# Nanobody replacements against a possible ThiS protein

The target was a possible ThiS protein from Actinomycetota, or perhaps one domain of it.

Target sequence: MIVVVNEQQVEVDEQTTIAALLDSLGFGDRGIAVALNFSVLPRSDWATKICELRKPVRLEVVTAVQGG

Starting nanobody, numbered sequentially along the chain: EVQLLESGGGLVQPGGSLRLSCAASGRTDSVGAMGWFRQAPGKGREFVATINLIRGRAYYGDSVKGRFTISRDNSKNTAYLQMNSLRAEDTAVYYCAAYSLGSGGSLSYDLNLYWGQGTQVTVSS

Structure prediction before any mutation:
Amino acid sequence: MIVVVNEQQVEVDEQTTIAALLDSLGFGDRGIAVALNFSVLPRSDWATKICELRKPVRLEVVTAVQGG
Amino acid sequence: EVQLLESGGGLVQPGGSLRLSCAASGRTDSVGAMGWFRQAPGKGREFVATINLIRGRAYYGDSVKGRFTISRDNSKNTAYLQMNSLRAEDTAVYYCAAYSLGSGGSLSYDLNLYWGQGTQVTVSS
């Protein structure tokens, strides 16, 4: 199954969770925020399996902002 | 600008074992994960395994769980794939992959995917 993460197409095991997917791509578990299909995804929802998501799956991962 | 050098492929009998290595060079400080995909003749590329190089957690495709183990040696920028209980269905070209995270602008990440040239694994009786 193909998902888009930061505009990169990646093949994933669709039984994995969002948290596991991000970890498998080398993202850390702190200092990041995630949007799913243009909506901010709270960390409590990162346990959601990819197979449970409406296709297409688009994730945007961003760095936590240091204040000004 | 990451180069991947695979080694360890070859011919092995069913039930046998092989260990693949993938050494990363170049701008490796931004590589956060490494893994393997494989492609058998006439088939699409199949996910085999990945490992997070920072946290050390490994992930496996269903077809290889319990038989393959991925590990890393960060001092050598190298990932290893131990393949046990090999079957004819494991015959494929195995491609090392590396995931690099760079700055994608102010708050974003650039996720880049790099591939090795592949190493042939043949399981034949």
């Amino acid at each position: 199954m193909i998902v888009v993460v930061n505009e990169q197409q990646v093949e994933v095991d669709e039984q994995t969770t969002i948290a596991a997917l991000l970890d498998s791509l080398g993202f850390g578990d702190r200092g990041i925020a995630v949007a799913l299909n243009f909506s901010v995804l709270p960390r409590s929802d990162w346990a959601t399996k990819i197979c449970e998501l409406r296709k297409p799956v688009r994730l945007e991962v961003v760095t936590a902002v240091q204040g000004g | 600008e990451v180069q991947l050098l695979e080694s360890g492929g070859g011919l092995v009998q069913p039930g046998g074992s092989l260990r693949l290595s993938c050494a990363a060079s170049g701008r490796t400080d931004s590589v956060g994960a490494m893994g393997w995909f494989r492609q058998a003749p006439g088939k699409g590329r199949e996910f085999v395994a990945t490992i997070n190089l920072i946290r050390g957690r490994a992930y496996y495709g269903d077809s290889v769980k319990g038989r393959f183990t991925i590990s890393r040696d960060n001092s050598k920028n190298t990932a290893y794939l131990q393949m046990n209980s090999l079957r004819a269905e494991d015959t494929a070209v195995y491609y090392c992959a590396a995931y690099s995270l760079g700055s994608g602008g102010s708050l974003s990440y650039d996720l880049n995917l790099y591939w090795g040239q592949g190493t042939q694994v043949t399981v034949s009786s």

All structures and binding outcomes here were predicted from models of the interface, and none was measured.

## CDR3 at the target's Phe27 and Leu25

The first mutant carried Tyr109→Leu in the binder's CDR3. The tyrosine lay against target Phe27, Ile32, Val61 and Val62, and hydrogen-bonded to Thr63 and, through its backbone, to Asn6. The predicted effect was neutral, so the starting design remained the current lead. Leucine gave up Ile32 and the Thr63 bond but kept the rest, suggesting that an aliphatic side chain could serve this hydrophobic patch about as well as a ring.

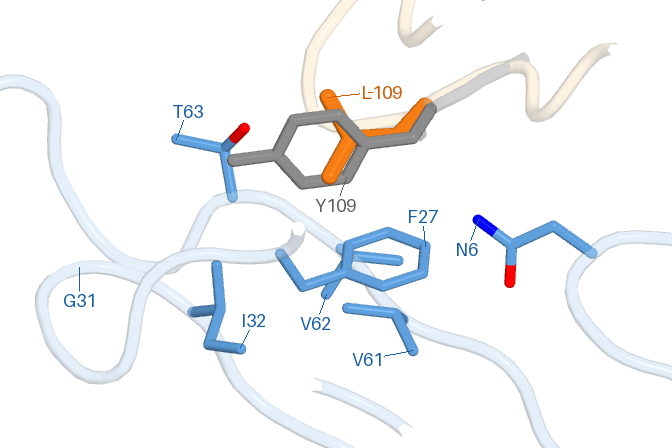
Tyr109→Leu near target Asn6, Phe27, Ile32 and Val61 to Thr63, with the old side chain gray, the new one orange and target residues blue. Only one of the repeated predictions is pictured each time, with dashes for its possible hydrogen bonds; a bond that most other predictions lack is treated as absent in the text.

Tyr99→Phe removed the hydroxyl from a CDR3 residue that rested on target Leu25. This mutant was predicted to bind better and became the current lead. Phenylalanine kept the Leu25 contact. The hydroxyl had no hydrogen-bond partner on the target, so its removal may have spared the cost of burying a polar group.

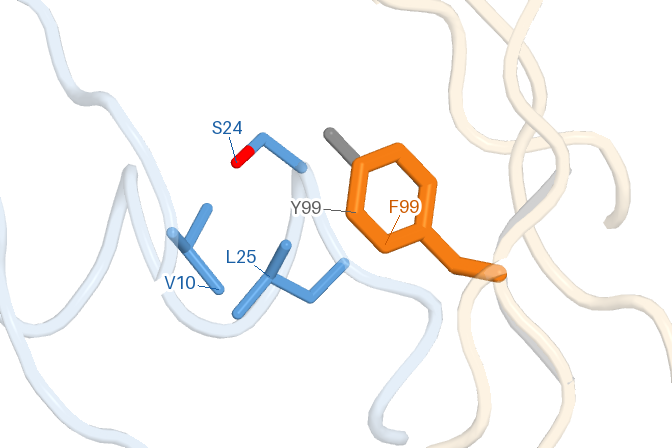
Tyr99→Phe beside target Val10, Ser24 and Leu25.

At the same position, Phe99→Trp enlarged the ring facing target Leu25. By the model, the mutant was far less likely to bind, and Phe99 stayed. No reliable complex emerged, possibly because the indole was too bulky for the space.

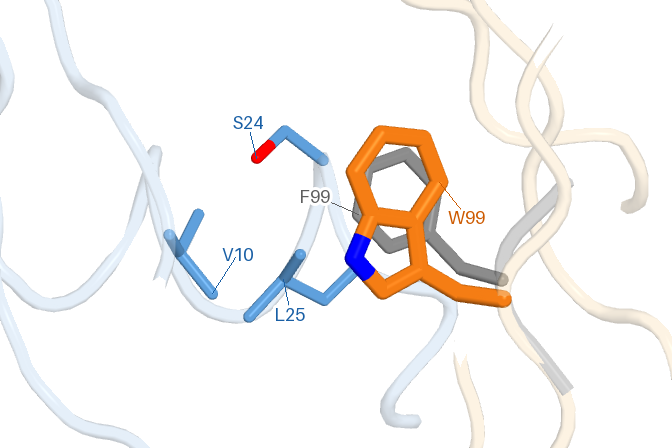
Phe99→Trp with target Val10, Ser24 and Leu25.

## The target's helix and strands

Tyr59→Asp altered a CDR2 residue that covered Ala20, Asp23 and Ser24 on the target's helix and hydrogen-bonded to Asp23. The replacement was expected to reduce affinity sharply and was dropped. The model could not place this mutant with confidence. Aspartate would remove the ring's broad surface and bring a negative charge near target Asp23, and either could have been costly.

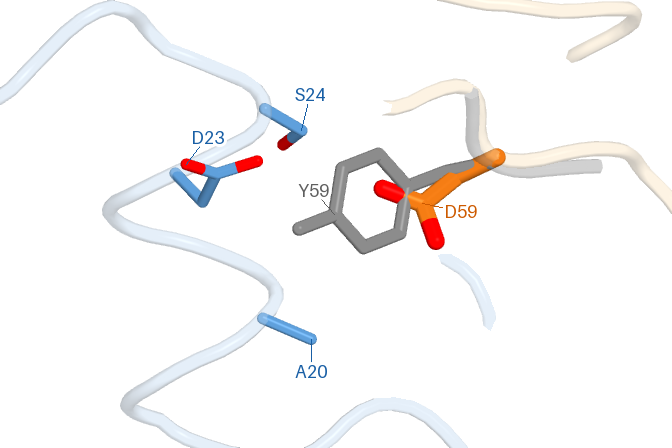
Tyr59→Asp next to target Ala20, Asp23 and Ser24.

Tyr109→Leu was then tried with Phe99 in place. In this background the tyrosine still touched target Phe27, Ile32, Val61 and Val62 and made its backbone bond to Asn6, but it had no bond to Thr63. The predicted effect was positive, and the mutant became the current lead.

Leucine again kept everything but Ile32. Elsewhere, binder Leu111 reached target Phe27, while binder Leu107 lost a hydrogen bond from its backbone to target Thr63. With the tyrosine's own Thr63 bond already absent, there may have been less to lose by replacing it, which would explain why the same replacement fared differently in the two backgrounds.

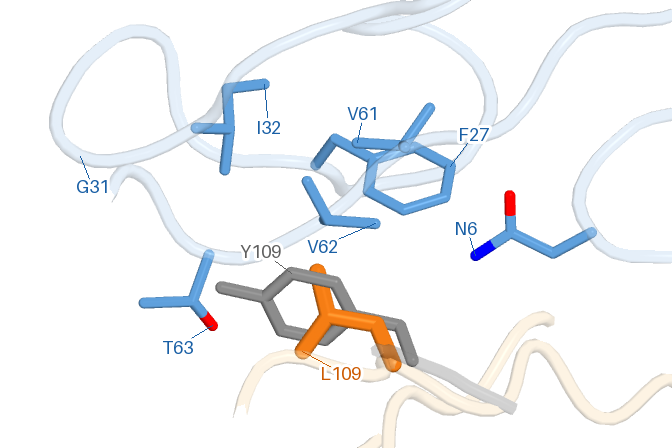
Tyr109→Leu among target Asn6, Phe27, Ile32, Val61, Val62 and Thr63.

The next mutant, Leu107→Tyr, changed a CDR3 residue that leaned on target Thr63 and Val65 and still held a backbone-to-backbone hydrogen bond with Thr63. It was predicted to bind about as well as the current lead and was not adopted. Tyrosine preserved the backbone bond but lost the packing, while binder framework residue Phe47 picked up target Val12. The main chain may have mattered more here than the side chain.

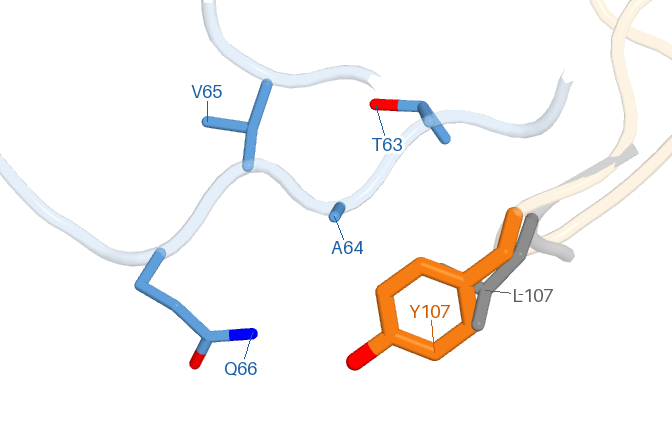
Leu107→Tyr alongside target Thr63, Ala64, Val65 and Gln66.

Leu113→Phe put an aromatic ring at a CDR3 position in contact with target Gln8. The predicted effect was strongly negative, and the leucine was retained. The mutant had no dependable binding geometry. A larger, rigid ring may have fitted poorly against this target strand.

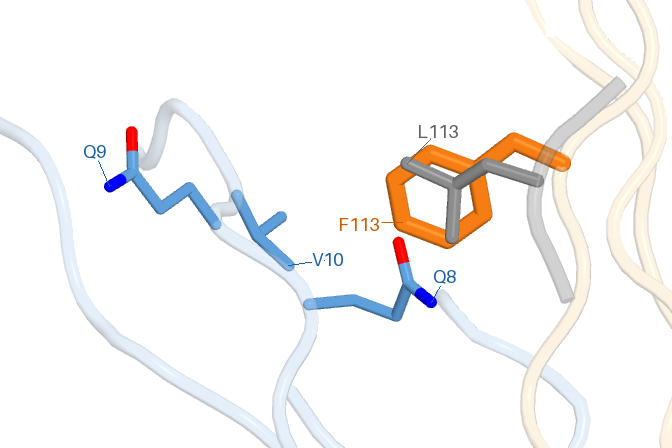
Leu113→Phe near target Gln8, Gln9 and Val10.

## CDR2 at the target's Asp23 and CDR3 at its Gln8

In CDR2, Arg55→Leu replaced a residue that formed a salt bridge with target Asp23 and a hydrogen bond to the backbone of target Phe27. The mutant was predicted to bind much worse and was set aside. Leucine only grazed target Asp23 and Asp29. Binder Arg57 formed a salt bridge with Asp23 instead, but that apparently could not make up for losing a long, positively charged hydrogen-bond donor at this acidic spot.

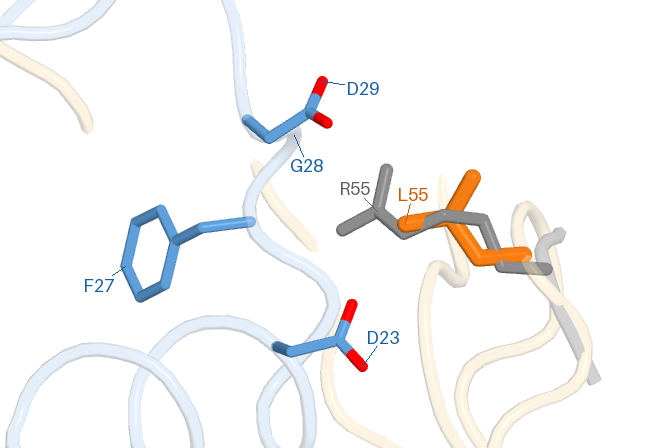
Arg55→Leu with target Asp23, Phe27, Gly28 and Asp29.

Asn52→Tyr, also in CDR2, changed a residue that sat against target Asp23 and hydrogen-bonded to both its side chain and its backbone. A large drop in affinity was expected, so Asn52 stayed. The model found no convincing arrangement for the pair. Tyrosine was probably too large to reproduce the close bonding of the compact amide.

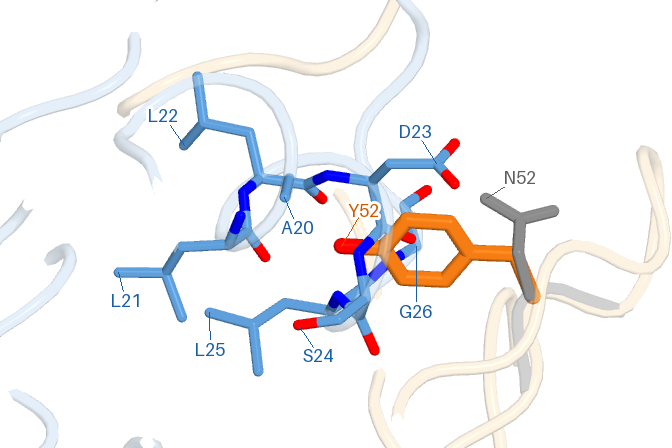
Asn52→Tyr, laid onto the earlier design's pose, beside target Ala20 to Gly26.

Leu111→Tyr involved a CDR3 residue nestled against target Val5, Gln8 and Phe27, with a backbone hydrogen bond to Gln8. The model rated this mutant far less likely to bind, and it was discarded. Its position on the target was uncertain, so no new contacts could be trusted. The longer ring and polar tip may have suited this partly hydrophobic niche poorly.

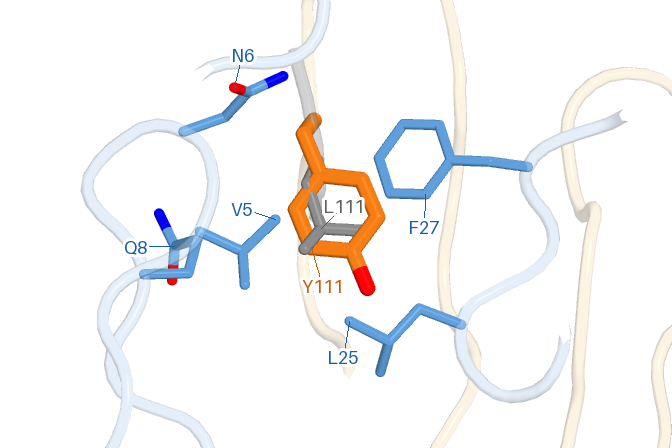
Leu111→Tyr among target Val5, Asn6, Gln8, Leu25 and Phe27.

Tyr59→Gly removed the CDR2 side chain that spanned target Ala20, Asp23 and Ser24 and bonded to Asp23. The predicted effect was heavily negative, leaving the current lead unchanged. As with aspartate, no credible complex formed. Since glycine added no charge, loss of the tyrosine's packing and hydrogen bond was the simplest explanation covering both mutants.

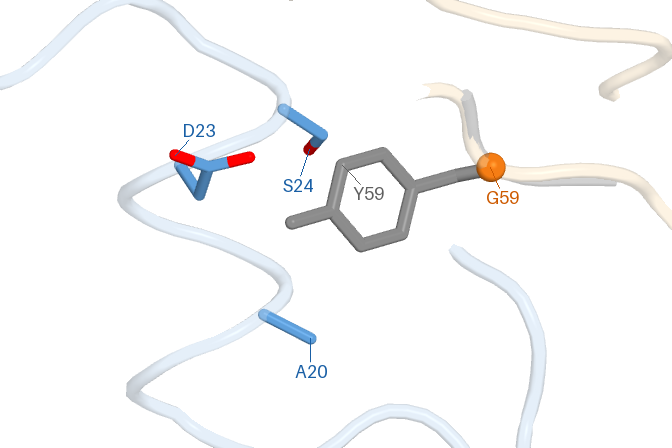
Tyr59→Gly facing target Ala20, Asp23 and Ser24.

## CDR3 around the target's hydrophobic surface

Leu101→Ile moved the branch point of a CDR3 side chain that touched target Phe27. It was expected to enhance affinity and was carried forward in the current lead. Isoleucine kept Phe27 and also reached target Gly26. With size and hydrophobicity essentially unchanged, a closer fit to this target loop was the likely reason.

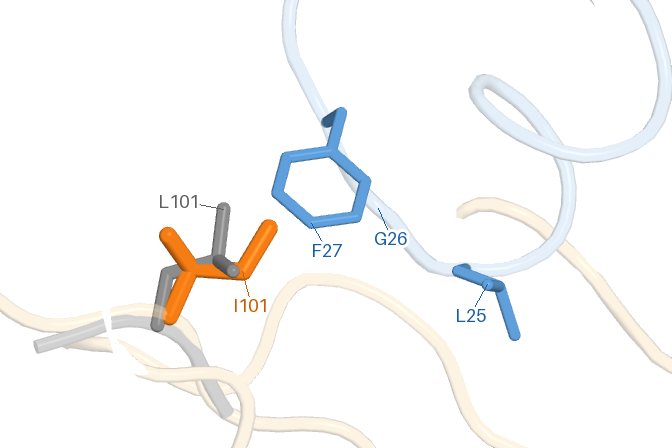
Leu101→Ile beside target Leu25, Gly26 and Phe27.

Leu113→Ile made the same exchange at the binder residue lying on target Gln8. By the model, this mutant was more likely to bind, and it took over as the current lead. Isoleucine still touched Gln8, while binder Leu111 lost its contact with target Phe27, so the contacts did not explain the gain. Together with the phenylalanine result, it suggested a preference for a compact aliphatic residue here.

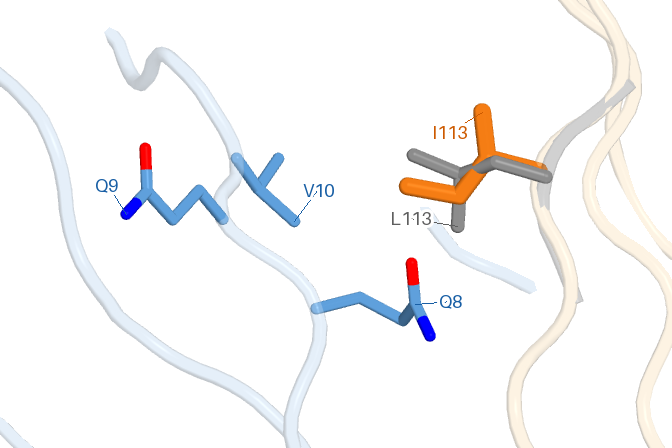
Leu113→Ile next to target Gln8, Gln9 and Val10.

Phe99→Tyr restored the original hydroxyl on the binder ring against target Leu25. The mutant was predicted to bind far worse, and Phe99 was kept. Tyrosine still met Leu25, but losses appeared elsewhere: binder Phe47 left target Val12, binder Asp62 lost its backbone hydrogen bond to target Asp13, and binder Ile113 left target Gln8. Accommodating the hydroxyl may have shifted the whole binder. Both this result and the tryptophan mutant fitted a site with little room beyond a plain phenyl ring.

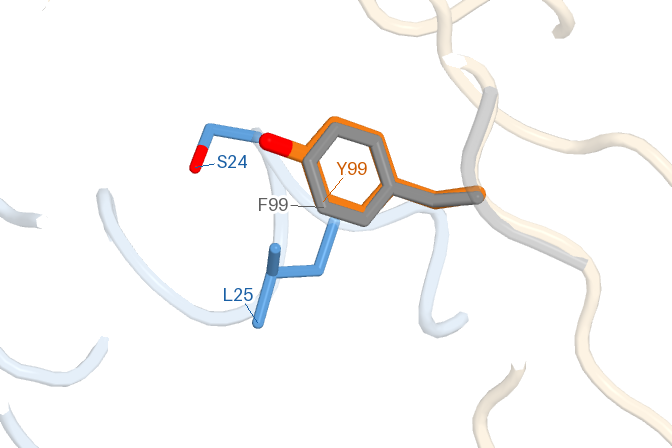
Phe99→Tyr with target Ser24 and Leu25.

Asn112→Ser shortened a CDR3 residue that had no consistent contact with the target. Predicted affinity was essentially unchanged, and the replacement was not kept. Serine also made no lasting contact, which probably explained the tolerance. Meanwhile, binder Arg55 traded its bond to the backbone of target Phe27 for a salt bridge with target Asp29.

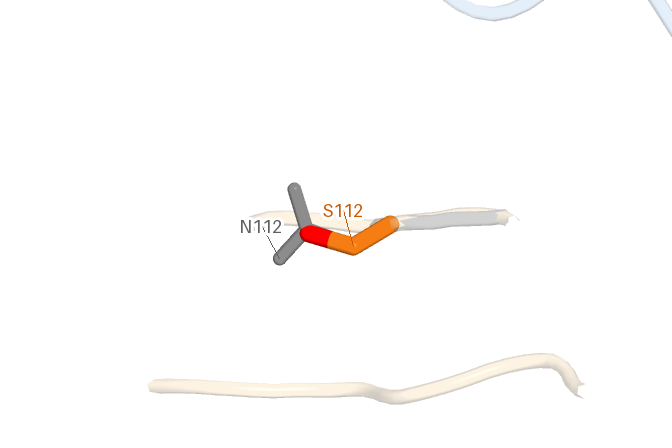
Asn112→Ser, with no target residue close enough to be drawn.

Leu109→Pro replaced the binder side chain that sat on target Phe27, Val61 and Val62, at a position whose backbone bonded to Asn6. The change was expected to reduce affinity greatly and was rejected. Proline kept the Asn6 bond but exchanged the hydrophobic contacts for one with target Thr63, which binder Leu107 stopped packing against. A salt bridge from binder Arg55 to target Asp29 and a hydrogen bond from binder Ser108 to target Glu60 appeared, but seemingly did not compensate for the uncovered patch.

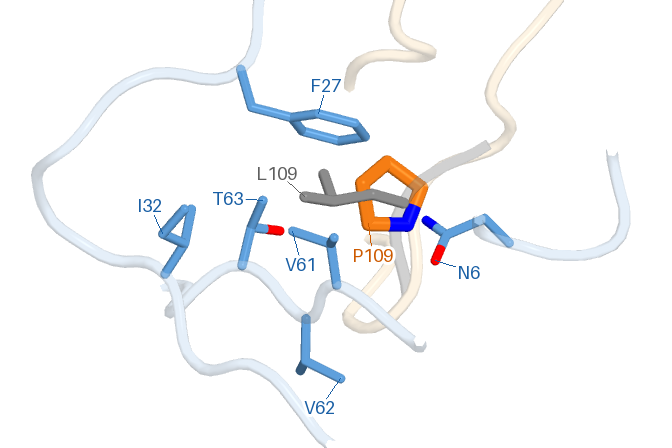
Leu109→Pro near target Asn6, Phe27, Ile32, Val61, Val62 and Thr63.

Leu109→Ala trimmed the same side chain, again the one against target Phe27, Val61 and Val62, to a methyl group. Its predicted effect was strongly negative, so Leu109 remained. Alanine kept the Asn6 bond and added a backbone-to-backbone bond with target Val61, but lost the hydrophobic packing. Binder Ser108 again bonded to target Glu60, and binder Leu107 again lost its packing with target Thr63. Because alanine lacks proline's backbone constraint, the shared problem was probably too little side chain to reach the patch.

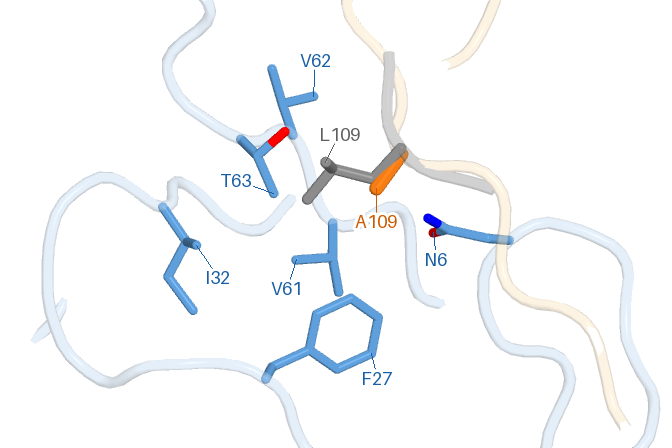
Leu109→Ala among target Asn6, Phe27, Ile32, Val61, Val62 and Thr63.

## The complex as a whole

The best design overall carried Tyr99→Phe/Leu101→Ile/Tyr109→Leu/Leu113→Ile, all in CDR3. It was predicted to bind far better than the starting nanobody, although its modelled interface was only moderately confident.

Final sequence: EVQLLESGGGLVQPGGSLRLSCAASGRTDSVGAMGWFRQAPGKGREFVATINLIRGRAYYGDSVKGRFTISRDNSKNTAYLQMNSLRAEDTAVYYCAAFSIGSGGSLSLDLNIYWGQGTQVTVSS

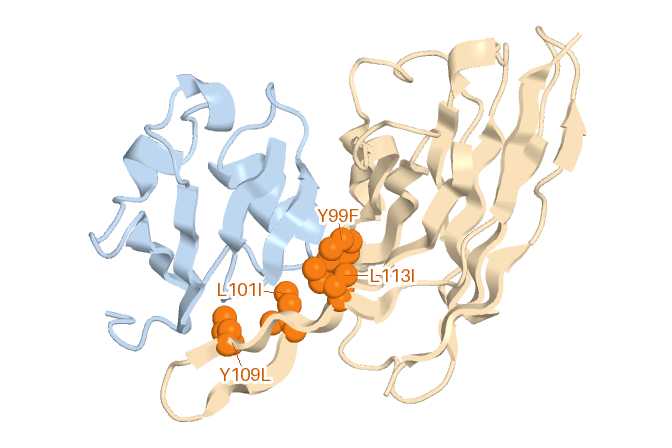
The whole final complex, with the target pale blue, the binder pale orange and the side chains that differ from the start shown as orange spheres.

## What the predictions favored against this target

Around target Asp23, the predictions favored the original CDR2 residues of the binder: a compact hydrogen-bonding amide at 52, a positively charged arginine at 55, and a tyrosine at 59 to cover the helix and bond to Asp23. Every replacement tried at these positions brought a large predicted loss.

In the binder's CDR3, they favored nonpolar side chains of closely matched size and shape. That meant phenylalanine at 99 against target Leu25, isoleucine at 101 against Gly26 and Phe27, leucine at 109 against Phe27, Val61 and Val62, leucine at 111 against Val5 and Gln8, and isoleucine at 113 against Gln8. Binder positions 107 and 112 each tolerated the replacement tried, with 107 keeping its backbone bond to target Thr63. Binder Ala33, Phe37, Phe47 and Asp62 also met the target but were never varied.

The changes to avoid in the binder, by these predictions, were a hydroxyl or larger ring at 99, aromatic bulk at 52, 111 or 113, loss of the charge at 55 or the ring at 59, and a side chain at 109 too short to reach the target's hydrophobic patch.